Designing a minibinder against a Listeria helix-turn-helix transcriptional regulator

A site that mixes oily and charged side chains poses a double problem: a binder must cover the hydrophobic surface while leaving polar groups either in water or with a partner. The site considered here, on a helix-turn-helix transcriptional regulator from Listeria, presents such a mixture across its helices and loops. The starting design is a 75-residue minibinder that meets it with two helices.

Target sequence: MKFSERLSNLRVDADLSQEQLSEQLNIKQPSYSQYETQRSEPSLMTLSKLCEIFNVSSDYLLGHTNIKTPVNDLLKDETTPEFAIIFNQLSEDDIQKAIDYMQLLIRDKENK

Starting design: PSPLEMKRRRVKILRMLGYFLHLRARAKRAEAEAAGDKKAARKFAEEAEVLEKFVLLAEEEIKELEKEIKEEENN

A model of the two together, with the target as the first chain:
């Protein structure tokens, strides 16, 4: 998925007009519209503001991953210390069982 | 914590597990590629793809649970 498509989807999902998002970026709406139509590329400062506004990684916006959540947000989540305790108790066999379960779950969803 | 909040907590833990296992699979793929082991590299590439999809499903479930929790608070 292209940057322009991801940007448009993020804006729509947040219920923002192009004018509202342009105001948050402190740019003119016609300049913003060019980002969504692939006619122009944003500056690094604009890209950084977009990541902050939508709480997504730059890797997501640039198409390098499908995972939106920035690593720093995952590390700060209140459940992360509990996860670390659980994970440190898992054997290699436990890990493989978890992977197998996740594979079955995904394949079941894709066949339905 | 409500039943919905407890479920959200459990899904967040599963998301972290999926994310770490996804990164682990990517590292194992890179190691296999450096060793010239094409069969292992394909195995870990497929595993990493599935684990990414699991993380995405967990993120969508967390989003839906947050919406449901918000609706309960407003009733």
């Amino acid at each position: 998925m292209k940057f322009s498509e991801r940007l448009s989807n993020l804006r729509v999902d947040a219920d923002l007009s192009q004018e509202q998002l342009s105001e948050q970026l402190n740019i003119k709406q016609p300049s913003y519209s060019q980002y969504e139509t692939q006619r122009s590329e944003p500056s690094l400062m604009t890209l950084s503001k977009l990541c902050e506004i939508f709480n997504v990684s730059s890797d997501y916006l640039l198409g390098h991953t499908n995972i939106k959540t920035p690593v720093n947000d995952l590390l700060k989540d209140e459940t992360t210390p509990e996860f670390a305790i659980i994970f440190n108790q898992l054997s290699e066999d436990d890990i493989q069982k978890a992977i197998d379960y996740m594979q079955l779950l995904i394949r079941d969803k894709e066949n339905k | 914590p409500s039943p919905l909040e407890m479920k959200r907590r459990r899904v967040k833990i599963l998301r972290m597990l999926g994310y770490f296992l996804h990164l682990r699979a990517r590292a194992k793929r890179a190691e296999a590629e450096a060793a010239g082991d094409k069969k292992a590299a394909r195995k870990f590439a497929e595993e990493a793809e599935v684990l990414e999809k699991f993380v995405l499903l967990a993120e969508e479930e967390i989003k839906e649970l947050e919406k449901e929790i918000k609706e309960e608070e407003n009733n």

All structures and binding effects described here are computed, and none has been measured. Each trial alters the incumbent, the best design so far, and is judged against it. Changes always refer to the binder, while the residues it touches belong to the target.

1. The first trial is F20Q+H22Y+E52Q. Binder Phe20 rests on the target's Phe83, His22 grazes Ile67, and Glu52 lies against Ile67 while hydrogen bonding to Asn66. By the model, the variant is less likely to bind. Gln20 touches Phe83 and Phe87, and both Tyr22 and Gln52 hydrogen bond to Thr65, but binder Leu56 loses Ile67. Placing a polar amide among aromatic rings may cost more than the new bonds repay, though the changes cannot be judged separately.

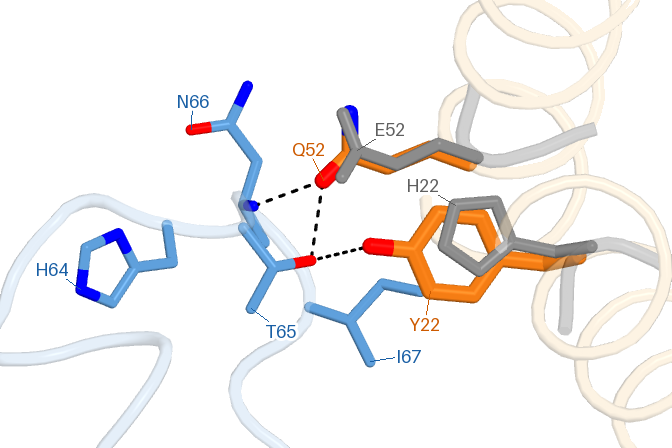
E52Q and H22Y beside target Thr65, Asn66 and Ile67, with old side chains gray, new ones orange and target residues blue. These views use one predicted model apiece and draw its polar contacts as dashes; the text follows the consensus of the predictions, so the two can differ.

2. In E47A+L51I+L56M+L57E, the outgoing residues all face the target: Glu47 touches Ile99, Leu51 touches Met102, Leu56 covers Asn66 and Ile67, and Leu57 meets Lys109. The model makes this design far less likely to bind. Glu57 forms a salt bridge with Lys109 and Ile51 adds Ile99, but Ala47 has no lasting contact and Met56 keeps only Asn66. The ion pair is perhaps poor compensation for lost packing.

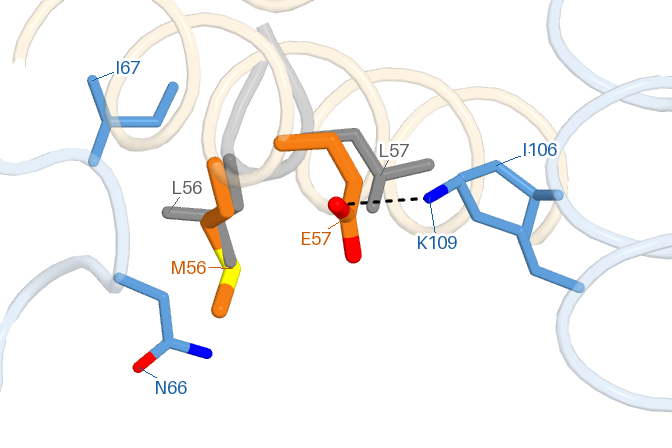
L57E and L56M with target Asn66, Ile67, Ile106 and Lys109.

3. Next comes R9L+M16F+L17I+E59F. Binder Arg9 touches Thr79 and pairs with Glu82, Met16 sits against Leu74 and Phe83, Leu17 contacts Phe83, Phe87 and Met102, and Glu59 hydrogen bonds to Thr69. Binding is predicted to be far less likely. The binder can no longer be placed reliably, so there are no new contacts to interpret. Lost polar partners or crowding at position 16 could contribute.

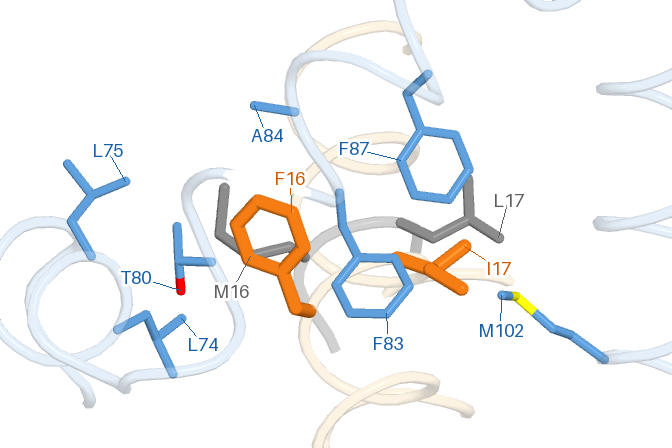
L17I and M16F with target Leu74, Phe83, Phe87 and Met102.

4. R24Y replaces a first-helix arginine that forms a salt bridge with the target's Glu92. The result is less likely to bind, by the model. Tyr24 only brushes Glu92, and a neutral ring cannot supply the missing positive charge. Some packing shifts elsewhere, but the broken ion pair is the simplest explanation.

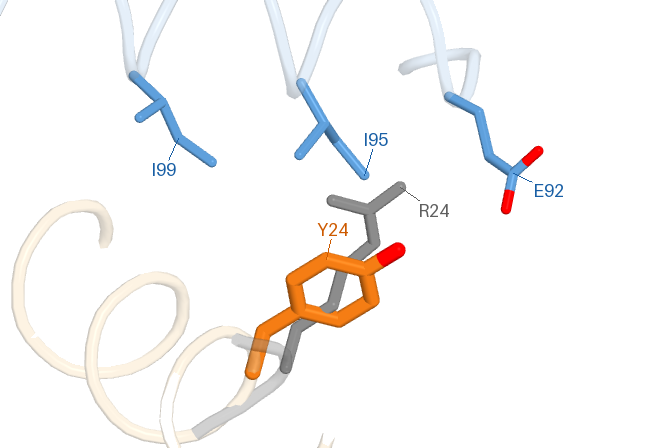
R24Y with target Glu92, Ile95 and Ile99.

5. K12I+L14I+L56I introduces isoleucines on both helices. Binder Lys12 pairs with Asp77 and touches Thr79, Leu14 has no regular partner, and Leu56 covers Asn66 and Ile67. The model rates binding as less likely. Ile12 hardly reaches the target, Ile14 stays uninvolved, and Ile56 gives up Ile67. Either the missing charge or the poorer fit of a β-branched residue at position 56 could be responsible.

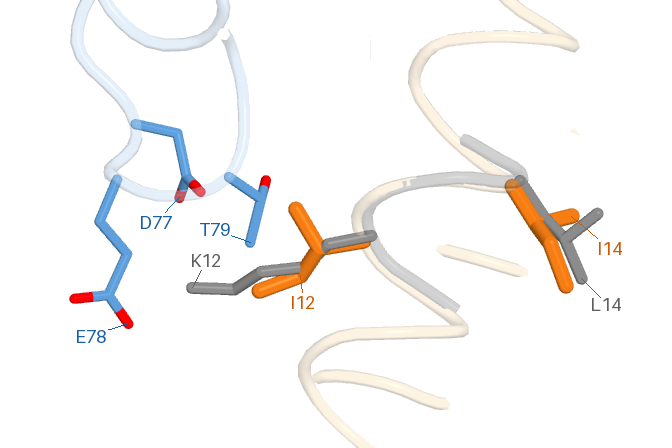
K12I and L14I with target Asp77, Glu78 and Thr79.

6. The changes are now R9L+L17F+V50Y. Binder Arg9 engages Thr79 and Glu82, Leu17 meets Phe83, Phe87 and Met102, and Val50 lies on Gln103 and Ile106. This combination is far less likely to bind in the model. Leu9 loses the salt bridge, Phe17 exchanges Met102 for Ile86 and Leu90, and Tyr50 keeps the valine's partners. Leaving Glu82 without its arginine is a plausible cause, although the trial does not isolate it.

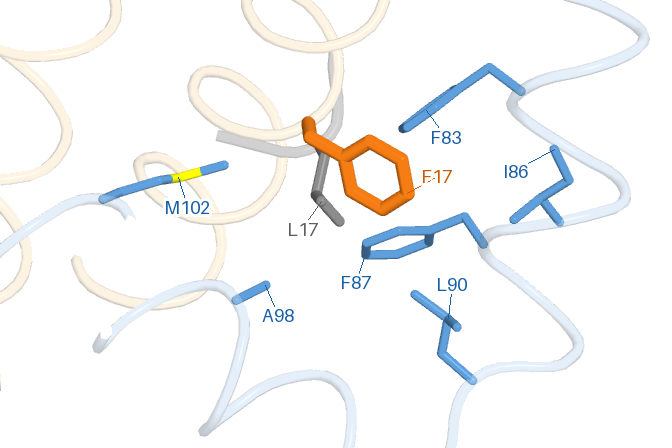
L17F, one change in this set, with target Phe83, Ile86, Phe87, Leu90 and Met102.

7. L17F is made alone, replacing the leucine that touches the target's Phe83, Phe87 and Met102. The predicted likelihood of binding is about the same, and the starting design remains the incumbent. The ring again trades Met102 for Ile86 and Leu90, apparently an even exchange of hydrophobic surface. The previous loss therefore probably involves R9L, V50Y or their interplay with the ring.

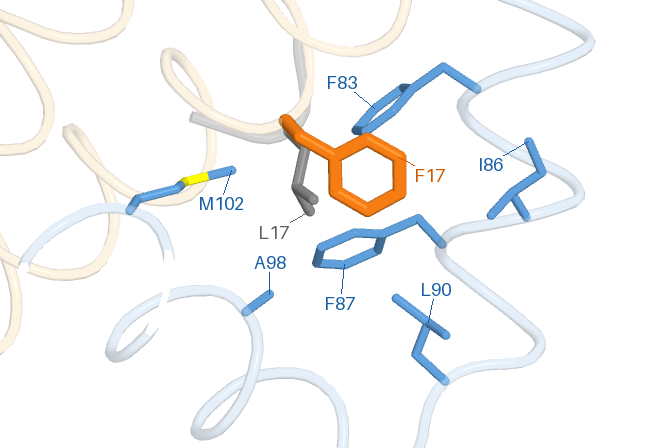
L17F alone with target Phe83, Ile86, Phe87, Leu90 and Met102.

8. R15S+M16L+E52R alters binder Arg15, which leans on Leu74, Met16, which touches Leu74 and Phe83, and Glu52, which engages Asn66 and Ile67. By the model, binding becomes far less likely. No dependable arrangement of the complex emerges, so contacts cannot explain the result. Changing neighbouring residues that both cover Leu74, while reversing a charge beside the target's loop, may disturb too much at once.

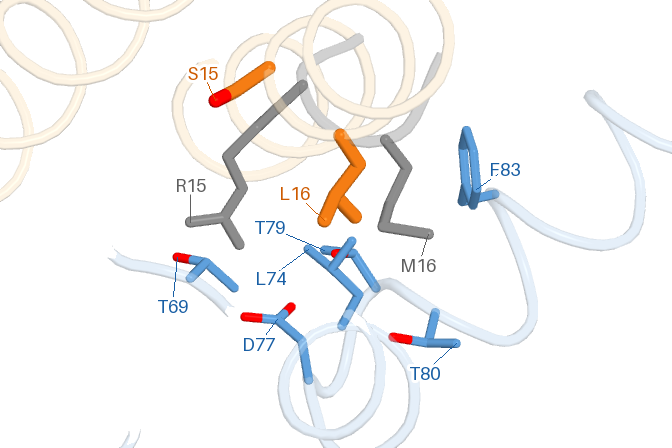
M16L and R15S with target Leu74, Asp77, Thr79 and Phe83.

9. M16K replaces the methionine lying against the target's Leu74 and Phe83. The design is more likely to bind, by the model, and becomes the incumbent. Lys16 keeps both contacts, adds Thr80, forms a salt bridge with Asp77, and hydrogen bonds to Thr79 and the backbone of Leu74. Binder Lys12 gives up its own bridge to Asp77, while Phe20 gains Leu75 and Phe87. Lysine probably suits this boundary because its methylene chain packs much as methionine does and its charged tip satisfies the polar rim.

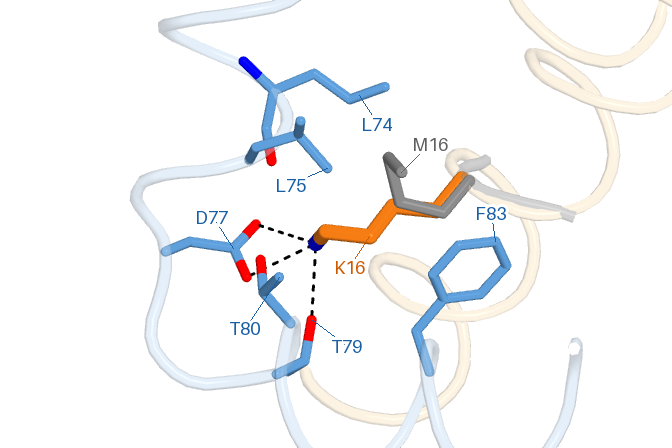
M16K with target Leu74, Asp77, Thr79, Thr80 and Phe83.

10. L17I moves the branch point of the leucine that contacts the target's Phe83, Phe87 and Met102. The model finds binding about as likely as before, and the change is not kept. Ile17 holds both aromatic rings but loses Met102. Together with trial 7, this suggests that the position accepts several hydrophobic shapes.

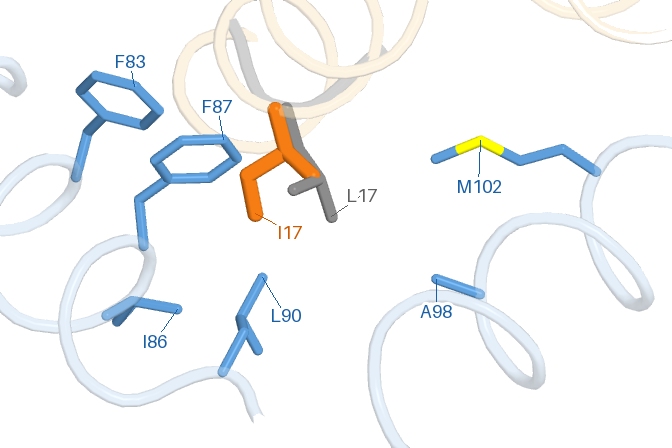
L17I with target Phe83, Phe87 and Met102.

11. L56F puts a ring in place of the second-helix leucine covering the target's Asn66 and Ile67. Binding is less likely, according to the model. Phe56 finds no stable contact, and binder Leu21 and Leu51 both lose Met102. Methionine and isoleucine also failed to hold Ile67, so the loop seems to need leucine's shape more than hydrophobicity alone.

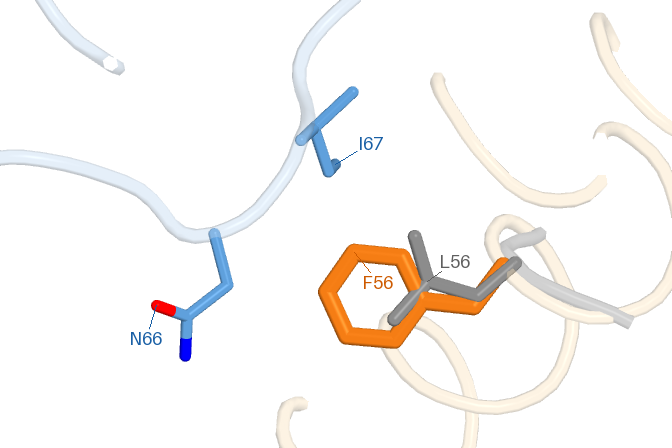
L56F with target Asn66 and Ile67.

12. In G18A+L21I+A58S, binder Gly18 starts at the very edge of contact with Met102, Leu21 touches Ile95 and Met102, and Ala58 has no steady partner. The model judges this variant more likely to bind, and all three changes are carried forward. Ala18 now rests on Met102, Ile21 lies on Ile95 and Ile99, and Ser58 remains free. Binder Tyr19 gains hydrogen bonds to the backbone of Thr69 and Val71, although some packing is lost elsewhere. Alanine may fill a small gap and stiffen the helix, but no single change can take the credit.

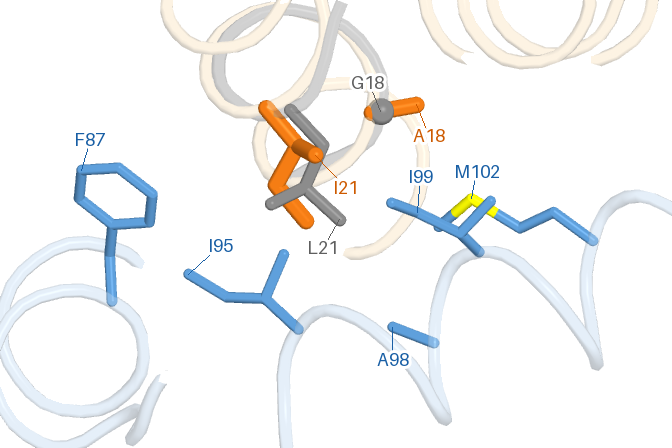
L21I and G18A with target Ile95, Ile99 and Met102.

13. K67R exchanges a second-helix lysine that makes no sustained contact with the target. The design is about equally likely to bind, by the model, so the incumbent stands. Binder Arg67 also finds no partner, and preserving a charge away from the interface presumably alters little.

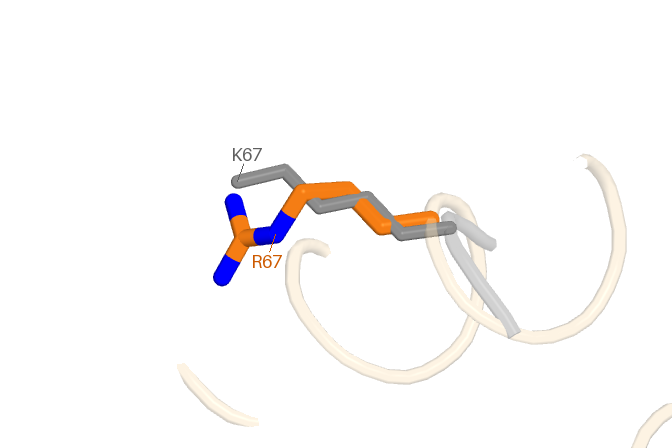
K67R, with no target residue near enough to be drawn.

14. E5Q+L17I+A27G+E47N spans both helices. Binder Glu5 and Ala27 have no steady target contacts, Leu17 now touches Phe83, Ile86 and Phe87, and Glu47 touches Ile99. Binding is predicted to be more likely, making this the incumbent. Ile17 retains only Phe83, binder Ile21 picks up Phe87, Asn47 stays on Ile99, and Gln5 and Gly27 remain out of contact. These contacts do not clearly explain the gain, and L17I alone was neutral earlier. Removing two negative charges may help against a site with many acidic residues.

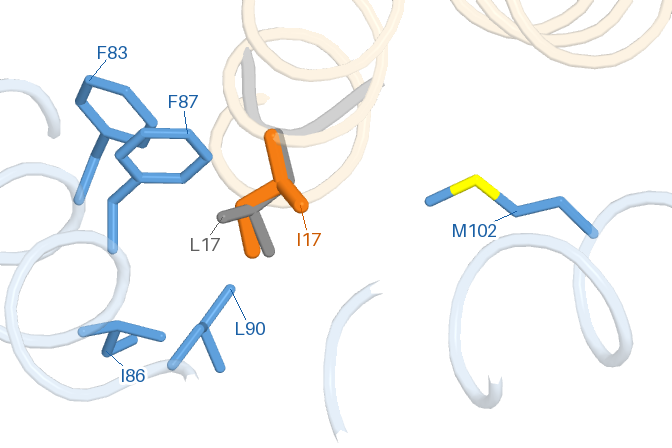
L17I with target Phe83, Ile86 and Phe87.

15. K16M restores methionine where lysine touches the target's Leu74, Thr80 and Phe83 and bonds with Asp77 and Thr79. By the model, the reverted design is less likely to bind. Met16 contacts Leu74, Leu75 and Phe83 but makes no polar bonds, and binder Tyr19 loses its hydrogen bonds to the target backbone. Binder Lys12 pairs with Asp77 again, apparently without making up the difference. This supports the reading of trial 9.

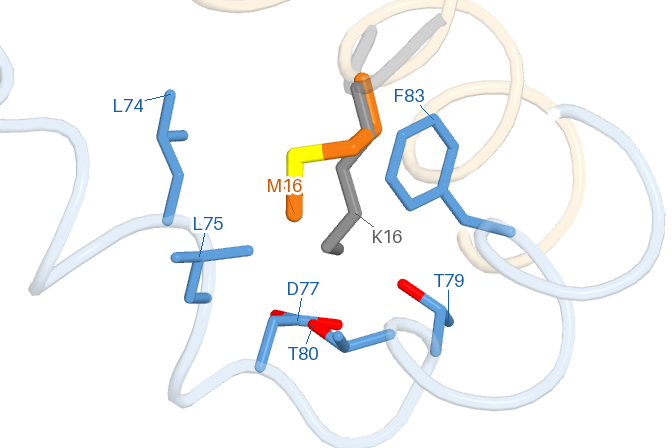
K16M with target Leu74, Leu75, Asp77, Thr79 and Phe83.

16. F20L+H22M+L51F+V55F redistributes aromatic rings. Binder Phe20 spans Val71, Leu74, Leu75, Phe83 and Phe87, His22 and Val55 touch Ile67, and Leu51 touches Ile99. The model finds the product far less likely to bind. Met22 keeps Ile67, and Phe51 and Phe55 broaden their contacts, but Leu20 reaches only Phe83 and Phe87, and binder Tyr19 loses its bonds to the target backbone. Added bulk elsewhere seems not to replace the ring at position 20, and may itself shift the binder.

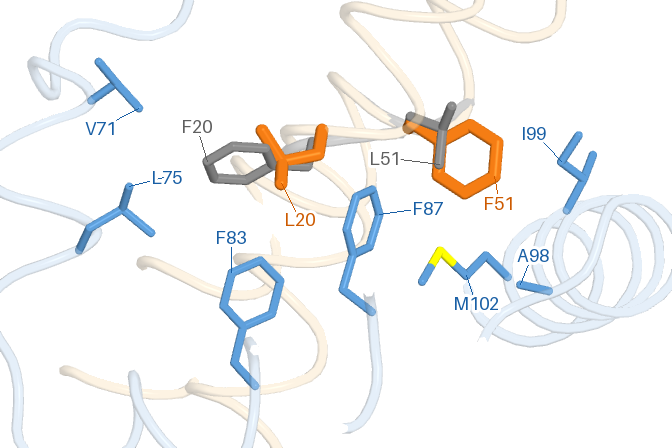
F20L and L51F with target Val71, Leu75, Phe83, Phe87, Ile99 and Met102.

17. K16L+V50I+K53E alters binder Lys16, which bonds with Asp77 and Thr79 amid its packing contacts, Val50, which touches Gln103, and Lys53, which lies on Ile106 and pairs with Glu110. The variant is far less likely to bind, by the model, and is set aside. Ile50 adds Ile99, but Leu16 keeps only Leu74 and Phe83, and Glu53 brings a negative charge close to Glu110. Losing both salt bridges and adding repulsion probably act together.

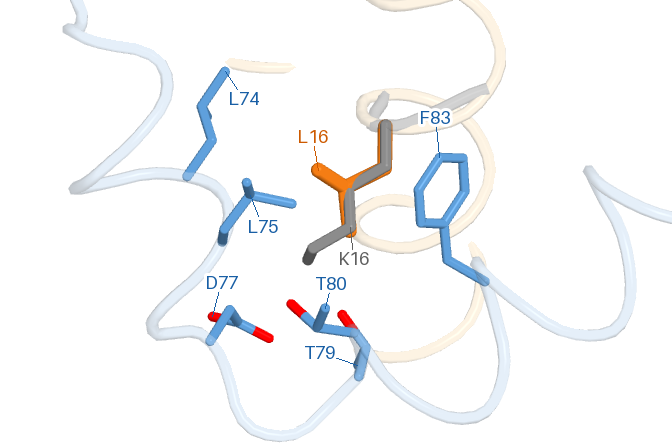
K16L with target Leu74, Asp77, Thr79 and Phe83.

The best design overall is the incumbent from trial 14, which carries E5Q+M16K+L17I+G18A+L21I+A27G+E47N+A58S. By the model, it is far more likely to bind than the starting design, and its interface is predicted with confidence.

Final design: PSPLQMKRRRVKILRKIAYFIHLRARGKRAEAEAAGDKKAARKFAENAEVLEKFVLLSEEEIKELEKEIKEEENN

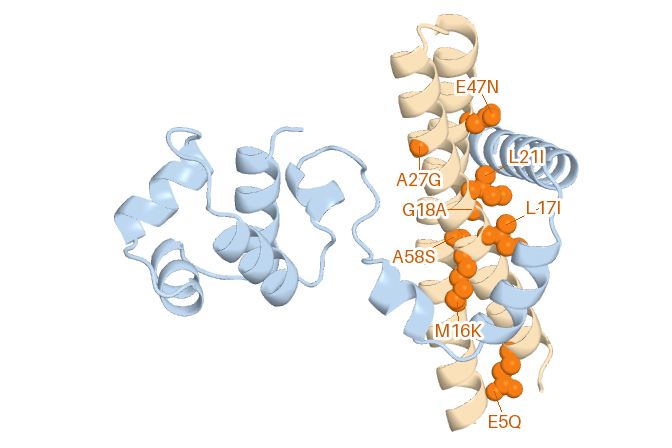
The whole final complex, with the target pale blue, the binder pale orange and side chains that differ from the start as orange spheres.

The predictions favor a binder whose first helix covers the target's hydrophobic centre. In the best design, an aromatic ring at binder position 20 reaches from Val71 and Leu75 to Phe83 and Phe87, isoleucines at 13 and 21 flank it, and a small alanine at 18 meets Met102. Binder Tyr19 adds both packing and hydrogen bonds to the target backbone. Position 17 is more forgiving, accepting leucine, isoleucine or phenylalanine. On the second helix, leucine at 56 is favored against the target's Asn66 and Ile67.

Around that centre, the predictions favor positive side chains facing the target's acids. Single changes give the clearest support to binder Lys16, which both packs and reaches Asp77, and to Arg24 opposite Glu92. Binder Arg9 opposite Glu82 and Lys53 opposite Glu110 fit the same pattern, on evidence from combined changes only. The things to avoid, by the model, are replacing these charges with uncharged or acidic residues, giving up the ring at position 20, and reshaping the leucine at 56.